# Side-chain chemistry at a nanobody interface with the zeste protein

The surface covered by the binder consisted mainly of one face of a helix, the loop that follows it and the start of the next helix. It offered a mixture of charged, polar and small nonpolar side chains, along with exposed backbone. The target was the regulatory protein zeste from Myrmicinae, possibly a single domain of it, and the binder was a nanobody of 113 residues. All structures and binding effects described here were predicted by computation, and none was measured.

Target sequence: MQRQKNFSDAEKKSLINLIFLQRDVIENKESDRLIMVKKDKAWADITAQYNVNATIPRSEKSLRNCWDNMKKAARKYCAAIKRESYKTGINFFKNMMKYYRYAHQR

Starting nanobody sequence: EVQLVESGGGVVQPGGSLRLSCVASRIDFSSSSMAWYRQTPGNQRDWLATITSDGRAYYADSVKGRFTVSRDNAKNTVYLQMNSLRPEDTALYYCRDQKDGYWGQGTLVTVSS

The two are predicted to dock like this:
């Protein structure tokens, strides 16, 4: 297995945008088998699209792990500013984009 | 250990065809998307095509209509059919498993008159 380089802010933004287009599937809280199959197909599509012009091609495994870590970081940020989203999907993604712009701005 | 072994490269005249194969071992081939890339000297590897485990195919604009990716899950093999070959298709061709990111060793395609 090749060693993975850290994801840049530009790479994270590209991933967020692709996941956003599939958000209803990727972030579906149900765990039945049909939903899991749809998630797997969505991740394959996200991985294909991410790698079209990627300078560093990323595996599906790496992209899924990056997304989990980004979600953990964004939830920690939202809790720290006592912000609560009452809407799923769009508000979570908007807060995530704010977090990655704000926290990684240099 | 994971191995991806490309074959089918060679020398062909412009307008000709070649079929590349990539045999995978020690991966969960039936659940992985497989991709083809190519590389010319001094350049990054360029993505060409991806085929998902359920057979959906995606192509770079530069090869759309000329190249076809396919797979045989029973043989753990992905194929790249290359038609209407041009001198600029001369490159080292690699397969890649997209799930874990392993690369093959490459097979050389030379298109010259």
């Amino acid at each position: 297995m090749q060693r993975q380089k850290n994801f840049s802010d530009a790479e994270k933004k590209s991933l967020i945008n692709l996941i956003f287009l599939q958000r209803d599937v990727i972030e579906n809280k149900e765990s039945d088998r049909l939903i899991m199959v749809k998630k797997d197909k969505a991740w394959a599509d996200i991985t294909a699209q991410y790698n079209v012009n990627a300078t560093i091609p990323r595996s599906e495994k790496s992209l899924r792990n990056c997304w989990d870590n980004m979600k953990k970081a964004a939830r920690k940020y939202c809790a720290a500013i006592k912000r609560e989203s009452y809407k799923t999907g769009i508000n979570f993604f908007k807060n995530m984009m704010k977090y990655y712009r704000y926290a990684h701005q240099r | 250990e994971v191995q991806l072994v490309e074959s089918g490269g060679g020398v062909v005249q412009p307008g000709g065809s070649l079929r590349l194969s990539c045999v995978a071992s020690r991966i969960d081939f039936s659940s992985s998307s497989m991709a083809w890339y190519r590389q010319t000297p001094g350049n990054q590897r360029d993505w060409l095509a991806t085929i998902t485990s359920d057979g959906r195919a995606y192509y770079a604009d530069s090869v759309k209509g000329r190249f076809t990716v396919s797979r045989d899950n029973a043989k753990n093999t992905v194929y790249l059919q290359m038609n209407s070959l041009r001198p600029e298709d001369t490159a080292l061709y690699y397969c890649r498993d997209q799930k874990d990111g392993y690369w093959g060793q490459g097979t050389l395609v030379t298109v010259s008159s």

Residues were numbered sequentially along each chain, without an antibody numbering scheme. In the starting model, the binder's CDR2 loop lay along the helix bearing target K41, D45 and A48, while CDR3 met target P57, E60 and K61. From the nanobody framework, Y37 and W103 rested against target P57, and W47 against target V52. Every change was made in the binder, and each mutant was built from and compared with the template, meaning the best design up to that point.

## CDR2 and the helix face

The first mutant carried R56Q, replacing a CDR2 arginine that formed a salt bridge with target D45. The modelled interaction got weaker, and the mutant could not be placed on the target with confidence. Glutamine can donate hydrogen bonds but has no charge, so the lost attraction to D45 was a likely cause.

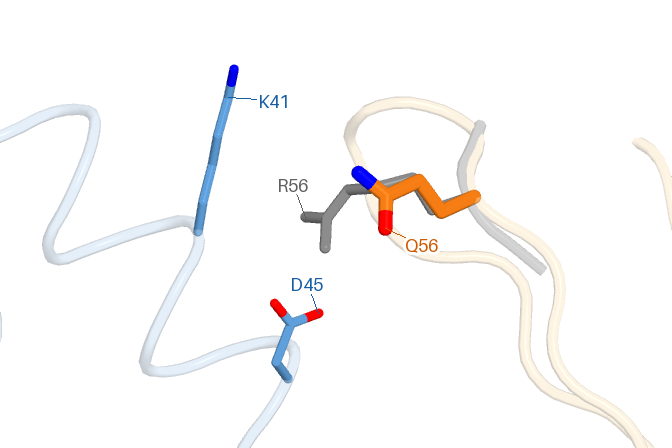
R56Q laid onto the template's pose near target K41 and D45, with the old side chain in gray, the new one in orange and target residues in blue. These views use one predicted model apiece and draw its polar contacts as dashes; the description keeps to bonds found in a majority of the models.

R56E reversed the charge of the same partner of target D45. Computed binding went down sharply, and no reliable pose emerged. A glutamate here would both remove the salt bridge and bring a negative charge toward the aspartate, which may explain why it fared worse than glutamine.

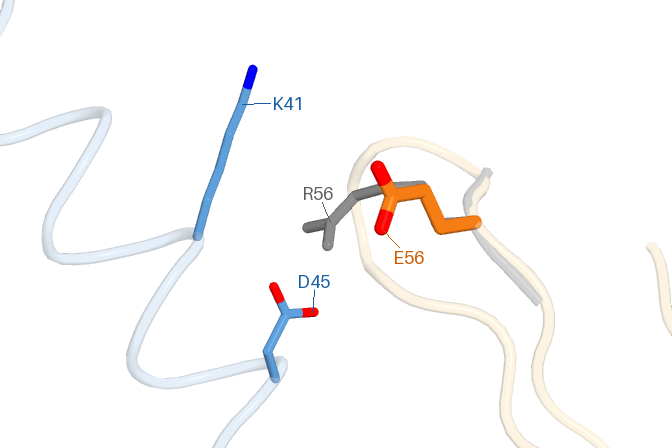
R56E superimposed on the template's pose, with target K41 and D45.

Y58R/D100E combined a change in CDR2 with one in CDR3. Y58 had been hydrogen-bonded to target D45, whereas D100 only grazed target S59 and K61. This was a much poorer predicted binder, with an uncertain position on the target. Arginine might pair with an aspartate, but its flexible chain may have been a poor substitute for a rigid ring. The two effects could not be separated.

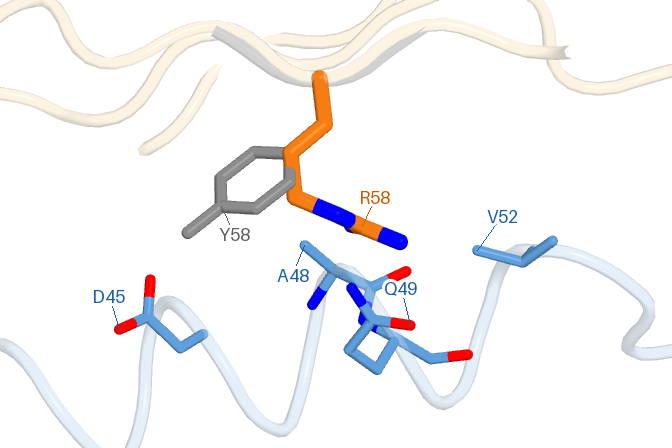
Y58R overlaid on the template's pose beside target D45, A48, Q49 and V52.

D54G removed a CDR2 side chain that made a salt bridge with target K41. Computed binding went down, and the model no longer settled on a dependable arrangement. In this template, the charge pair probably helped to hold CDR2 against the helix.

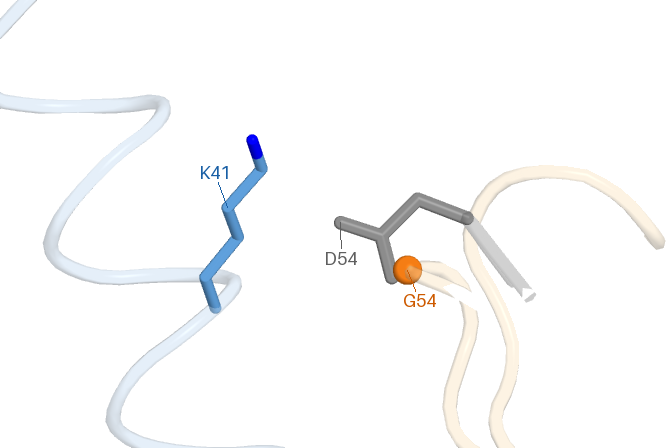
The D54G change and target K41.

R56S put a short, polar residue in place of the arginine paired with target D45. The modelled interaction became much weaker, without a trustworthy pose. Together with the glutamine and glutamate mutants, this suggested that the starting design relied on the charge and reach of R56. The starting sequence remained the template.

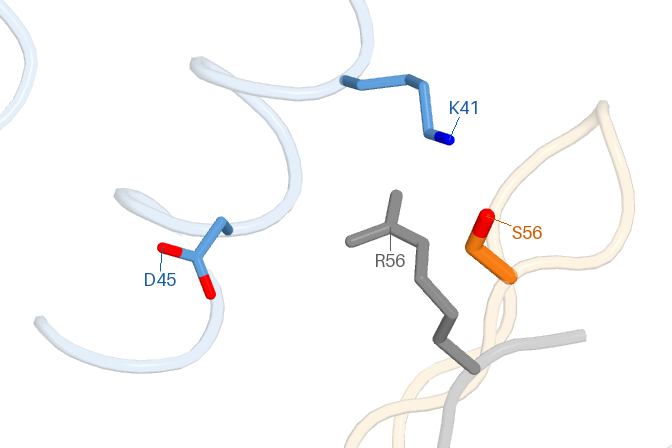
The R56S change, shown with target K41 and D45.

## CDR3 and the region from P57 to K61

In R96K/G101D, both changes fell in CDR3. R96 had lain against target P57 and hydrogen-bonded to its backbone, while G101 had brushed target S59. The mutant was a far poorer predicted binder and could not be docked convincingly. Lysine keeps the charge but lacks arginine's flat guanidinium group, and aspartate restricts a backbone that glycine leaves flexible. Either could have been responsible.

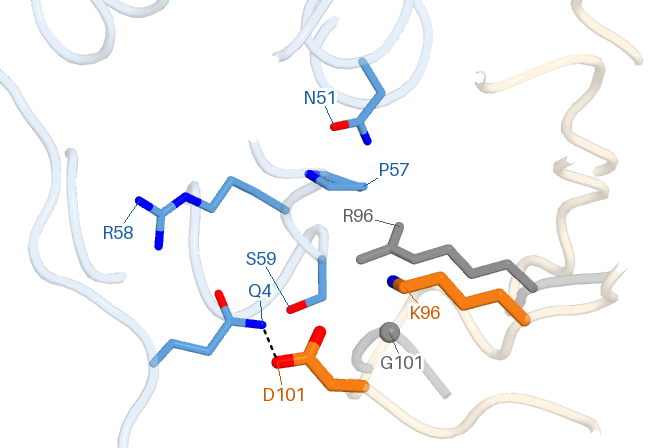
R96K and G101D among target Q4, N51, P57, R58 and S59.

R56S/Q98D again replaced the arginine bridging to target D45, and also altered Q98, whose backbone was hydrogen-bonded to that of target E60. Computed binding went up, and this mutant became the template. D98 kept the backbone bond and packed against target T47, while S56 made no steady contact. Elsewhere in the binder, D100 gained a salt bridge with target K61, and R96 lost its hydrogen bond to target P57.

Since R56S alone had been harmful, Q98D made the difference in this background, although it was never tested by itself. The shorter side chain may have seated CDR3 well enough to make the R56 salt bridge dispensable.

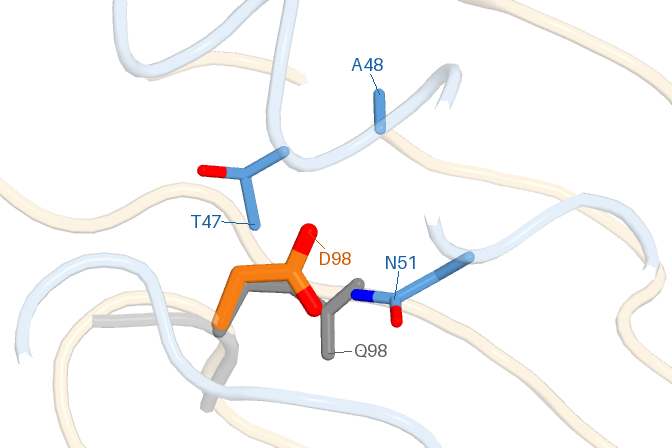
Q98D beside target T47, A48 and N51.

R96V/D100G replaced the arginine resting on target P57 and the aspartate that now lay against target K61 and formed a salt bridge with it. The modelled interaction weakened greatly, leaving no credible pose. Valine was probably too short to cover the proline as arginine had, and glycine could not pair with the lysine, but the share of each was unknown.

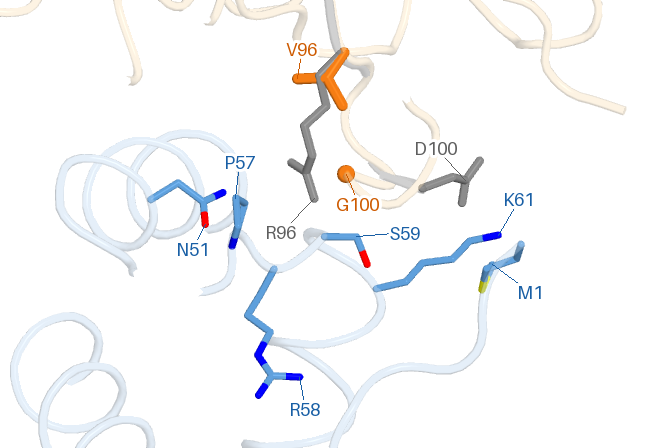
R96V and D100G set onto the template's pose, with target M1, N51, P57, R58, S59 and K61.

## The margins of the interface

A57L enlarged a CDR2 residue that had no consistent contact with the target. The result was a better predicted binder, and it was carried forward as the template. L57 made no steady contact either, so the contacts did not explain the gain. An indirect effect on the shape of CDR2 was possible.

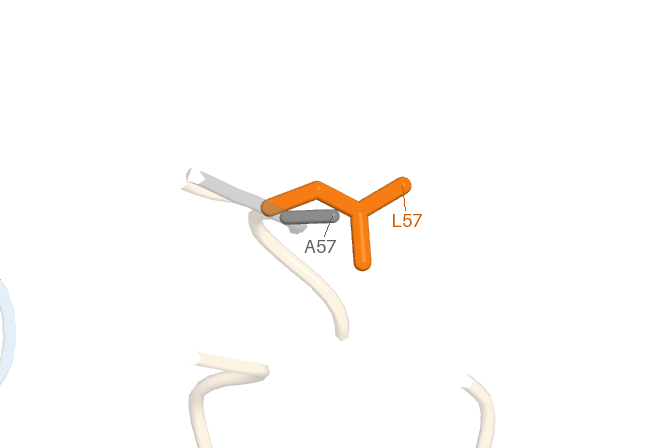
The A57L change, with no target residue near enough to be drawn.

D98L/D100S removed two negative charges from CDR3. D98 had packed on target T47 and shared a backbone hydrogen bond with target E60; D100, in this template, only skimmed target M1, S59 and K61. Computed binding fell steeply, and the pose became uncertain. Leucine may have fitted poorly beside T47, or the loop may have needed its acidic character near K61. The pair did not distinguish these explanations.

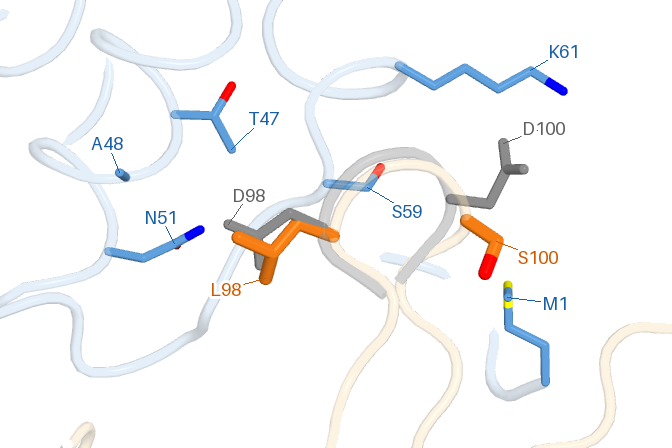
D98L and D100S overlaid on the template's pose, with target M1, T47, A48, N51, S59 and K61.

Y102M exchanged a CDR3 tyrosine, in marginal contact with target M1, for a flexible methionine. The modelled interaction got much weaker, and no placement was dependable. So slight a contact could hardly account for the loss, and the tyrosine may instead have supported the loop itself.

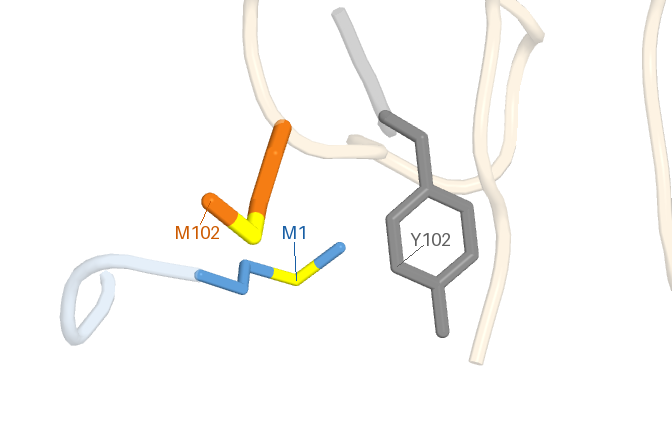
Y102M placed on the template's pose next to target M1.

In CDR1, S33K lengthened a side chain that had just reached target A44 and gave it a positive charge. This made a much poorer predicted binder, for which no confident pose was found. There was probably little room for a long, charged residue so close to the helix.

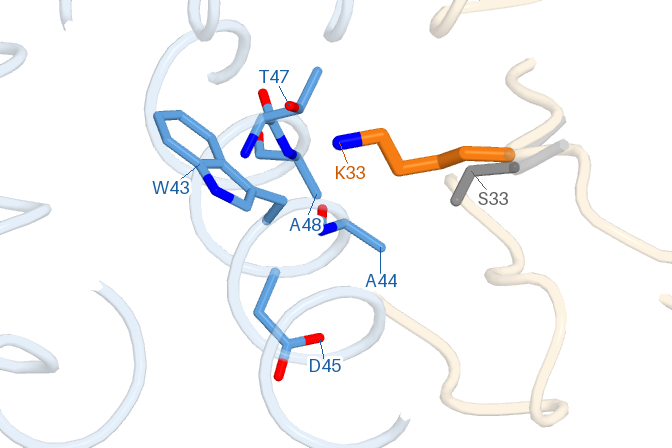
S33K superimposed on the template's pose, facing target W43, A44, D45, T47 and A48.

G101W introduced the largest side chain at a CDR3 glycine that lightly touched target S59. Computed binding dropped a long way, and the complex was poorly defined. Crowding or a loss of backbone freedom may have been the cause. Both would also fit the earlier mutant containing G101D, although that one carried a second change.

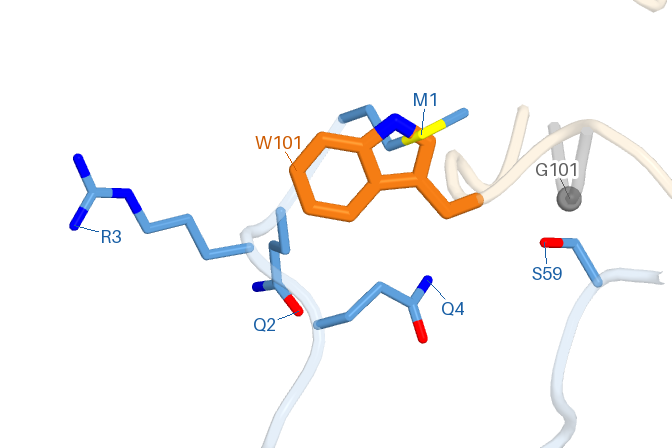
G101W laid onto the template's pose near target M1, Q2, R3, Q4 and S59.

S33D placed a negative charge on the CDR1 position that skirted target A44. The modelled interaction was far weaker, again without a reliable pose. Target E60 lay nearby and might have repelled the aspartate. Because both charges had fared badly, however, the simpler inference was that this site suited a small, neutral residue.

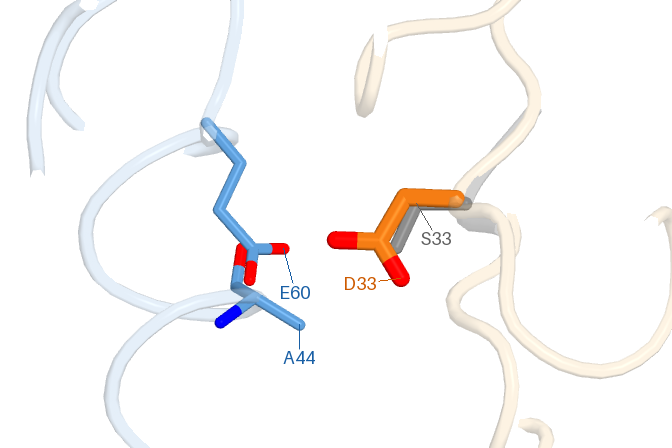
S33D overlaid on the template's pose, with target A44 and E60.

## CDR3 beside P57 and T47

R96Q changed only the arginine that, in this template, both packed on target P57 and hydrogen-bonded to its backbone. Computed binding went down heavily, and the binder's position could not be established. This mutant showed that replacing R96 could be costly by itself. With the lysine and valine double mutants, it suggested a need for arginine's combination of length and a flat, hydrogen-bonding tip.

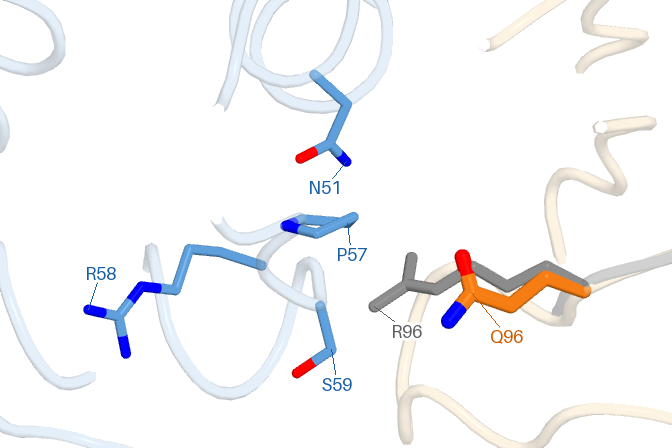
R96Q set onto the template's pose beside target N51, P57, R58 and S59.

D98Y put an aromatic ring where the aspartate had lain against target T47 and bonded through its backbone to target E60. The mutant was a much poorer predicted binder. Y98 kept the backbone bond and spread across target T47, A48 and N51. However, binder T50 lost its packing on target A48, and binder K99 exchanged its backbone hydrogen bond to target E60 for a salt bridge with that residue.

The ring thus appeared to gain surface by displacing existing contacts. A preference for a compact residue at position 98 would also fit the results with glutamine and leucine.

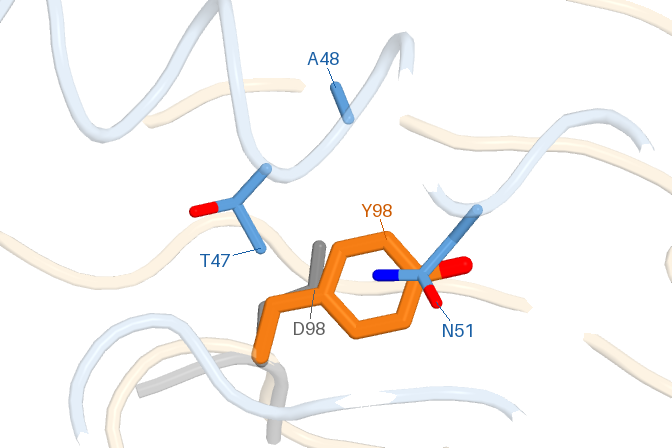
D98Y against target T47, A48 and N51.

## CDR2 beside K41, D45 and Q49

Y58H/Y102F altered two tyrosines. Y58 was hydrogen-bonded to target D45 and lay over target A48 and Q49, while Y102 had only a glancing contact with target M1. The modelled interaction weakened markedly, and no convincing pose remained. Histidine may have been too short to reach D45 while covering the helix, but the loss of the Y102 hydroxyl could also have contributed.

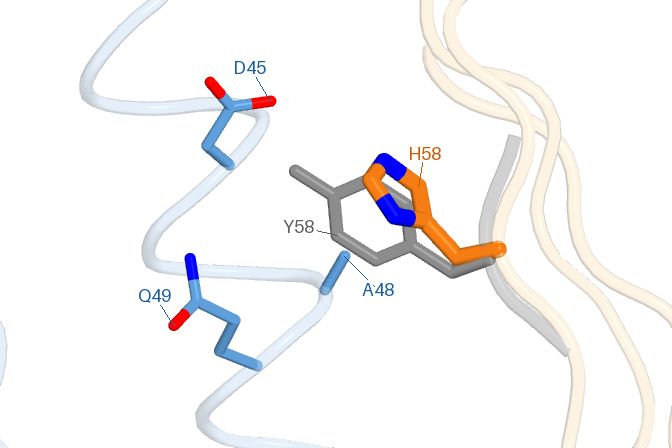
Y58H superimposed on the template's pose, with target D45, A48 and Q49.

D54G was then made in the template containing S56, L57 and D98, where D54 packed against target K41 and formed a salt bridge with it. Computed binding went up, and the mutant became the template. G54 hardly touched K41, but binder S56 gained a hydrogen bond to target D45, and binder Y58 gained one to target Q49.

The same change had lowered computed binding in the starting design, so its effect depended on the surrounding sequence. With serine at position 56 and CDR3 perhaps better seated, glycine may have let CDR2 settle against the helix in a way that outweighed the lost charge pair.

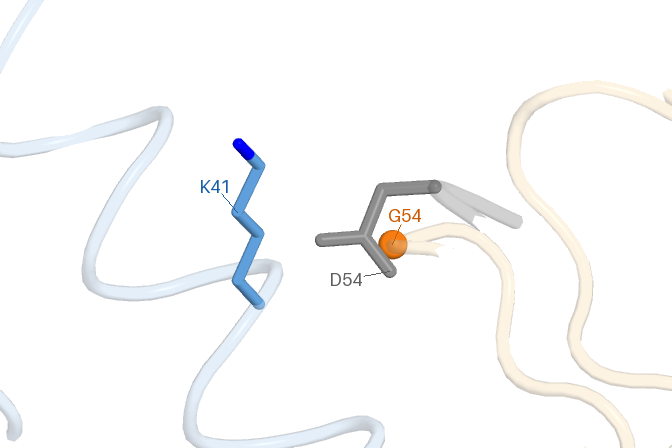
The D54G change next to target K41.

Y58K replaced the tyrosine that now hydrogen-bonded to target D45 and Q49 and packed on target A48 and Q49. This was a far poorer predicted binder, with no well-supported pose. A possible charge pair with D45 apparently could not replace the ring and its hydroxyl, in keeping with the double mutants containing arginine or histidine here.

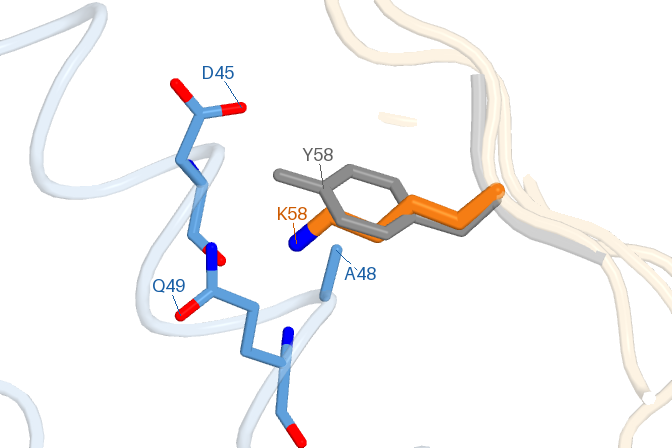
Y58K laid onto the template's pose near target D45, A48 and Q49.

## What this surface asked of a binder

The best design overall was D54G/R56S/A57L/Q98D. It was a far better predicted binder than the starting nanobody, and its interface was modelled with confidence.

Final nanobody sequence: EVQLVESGGGVVQPGGSLRLSCVASRIDFSSSSMAWYRQTPGNQRDWLATITSGGSLYYADSVKGRFTVSRDNAKNTVYLQMNSLRPEDTALYYCRDDKDGYWGQGTLVTVSS

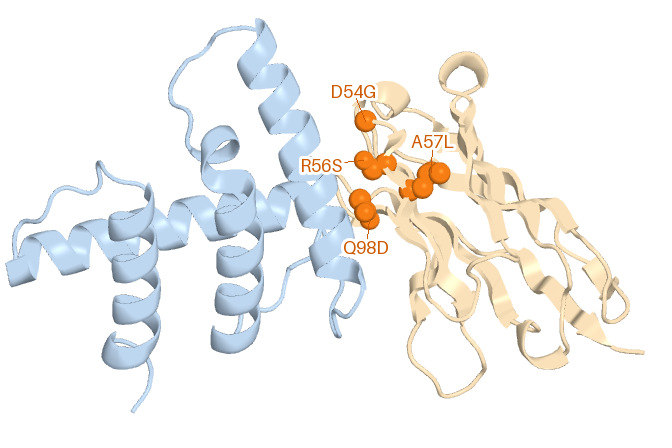
The whole final complex, with the target in pale blue, the binder in pale orange and side chains that differ from the start as orange spheres.

Along the helix, the predictions favored neutral hydrogen bonding and close packing. Binder Y58 supplied a ring over target A48 and Q49 and hydrogen bonds to target D45 and Q49, and binder S56 also bonded to D45. The binder's T50 and T52 rested on target A48 and A44, respectively. Serine at position 56 was favored only alongside D98, and glycine at position 54 only in the later template, which also held L57 for reasons the contacts left unexplained.

Around target P57, the predictions favored arginine at binder position 96, flanked by the framework aromatics Y37 and W103, with W47 covering target V52. These framework contacts persisted but were never tested by mutation. A compact aspartate suited position 98 beside target T47, where the backbones of binder D98 and K99 bonded to target E60 and, for K99, to target K61.

The predictions argued against charge at binder position 33, bulk at positions 98 and 101, and replacement of Y58, R96 or Y102, even though some of these residues scarcely met the target. Overall, they favored a snug fit of both loops with their backbone bonds intact, which mattered more than keeping the original salt bridges to target K41 and D45.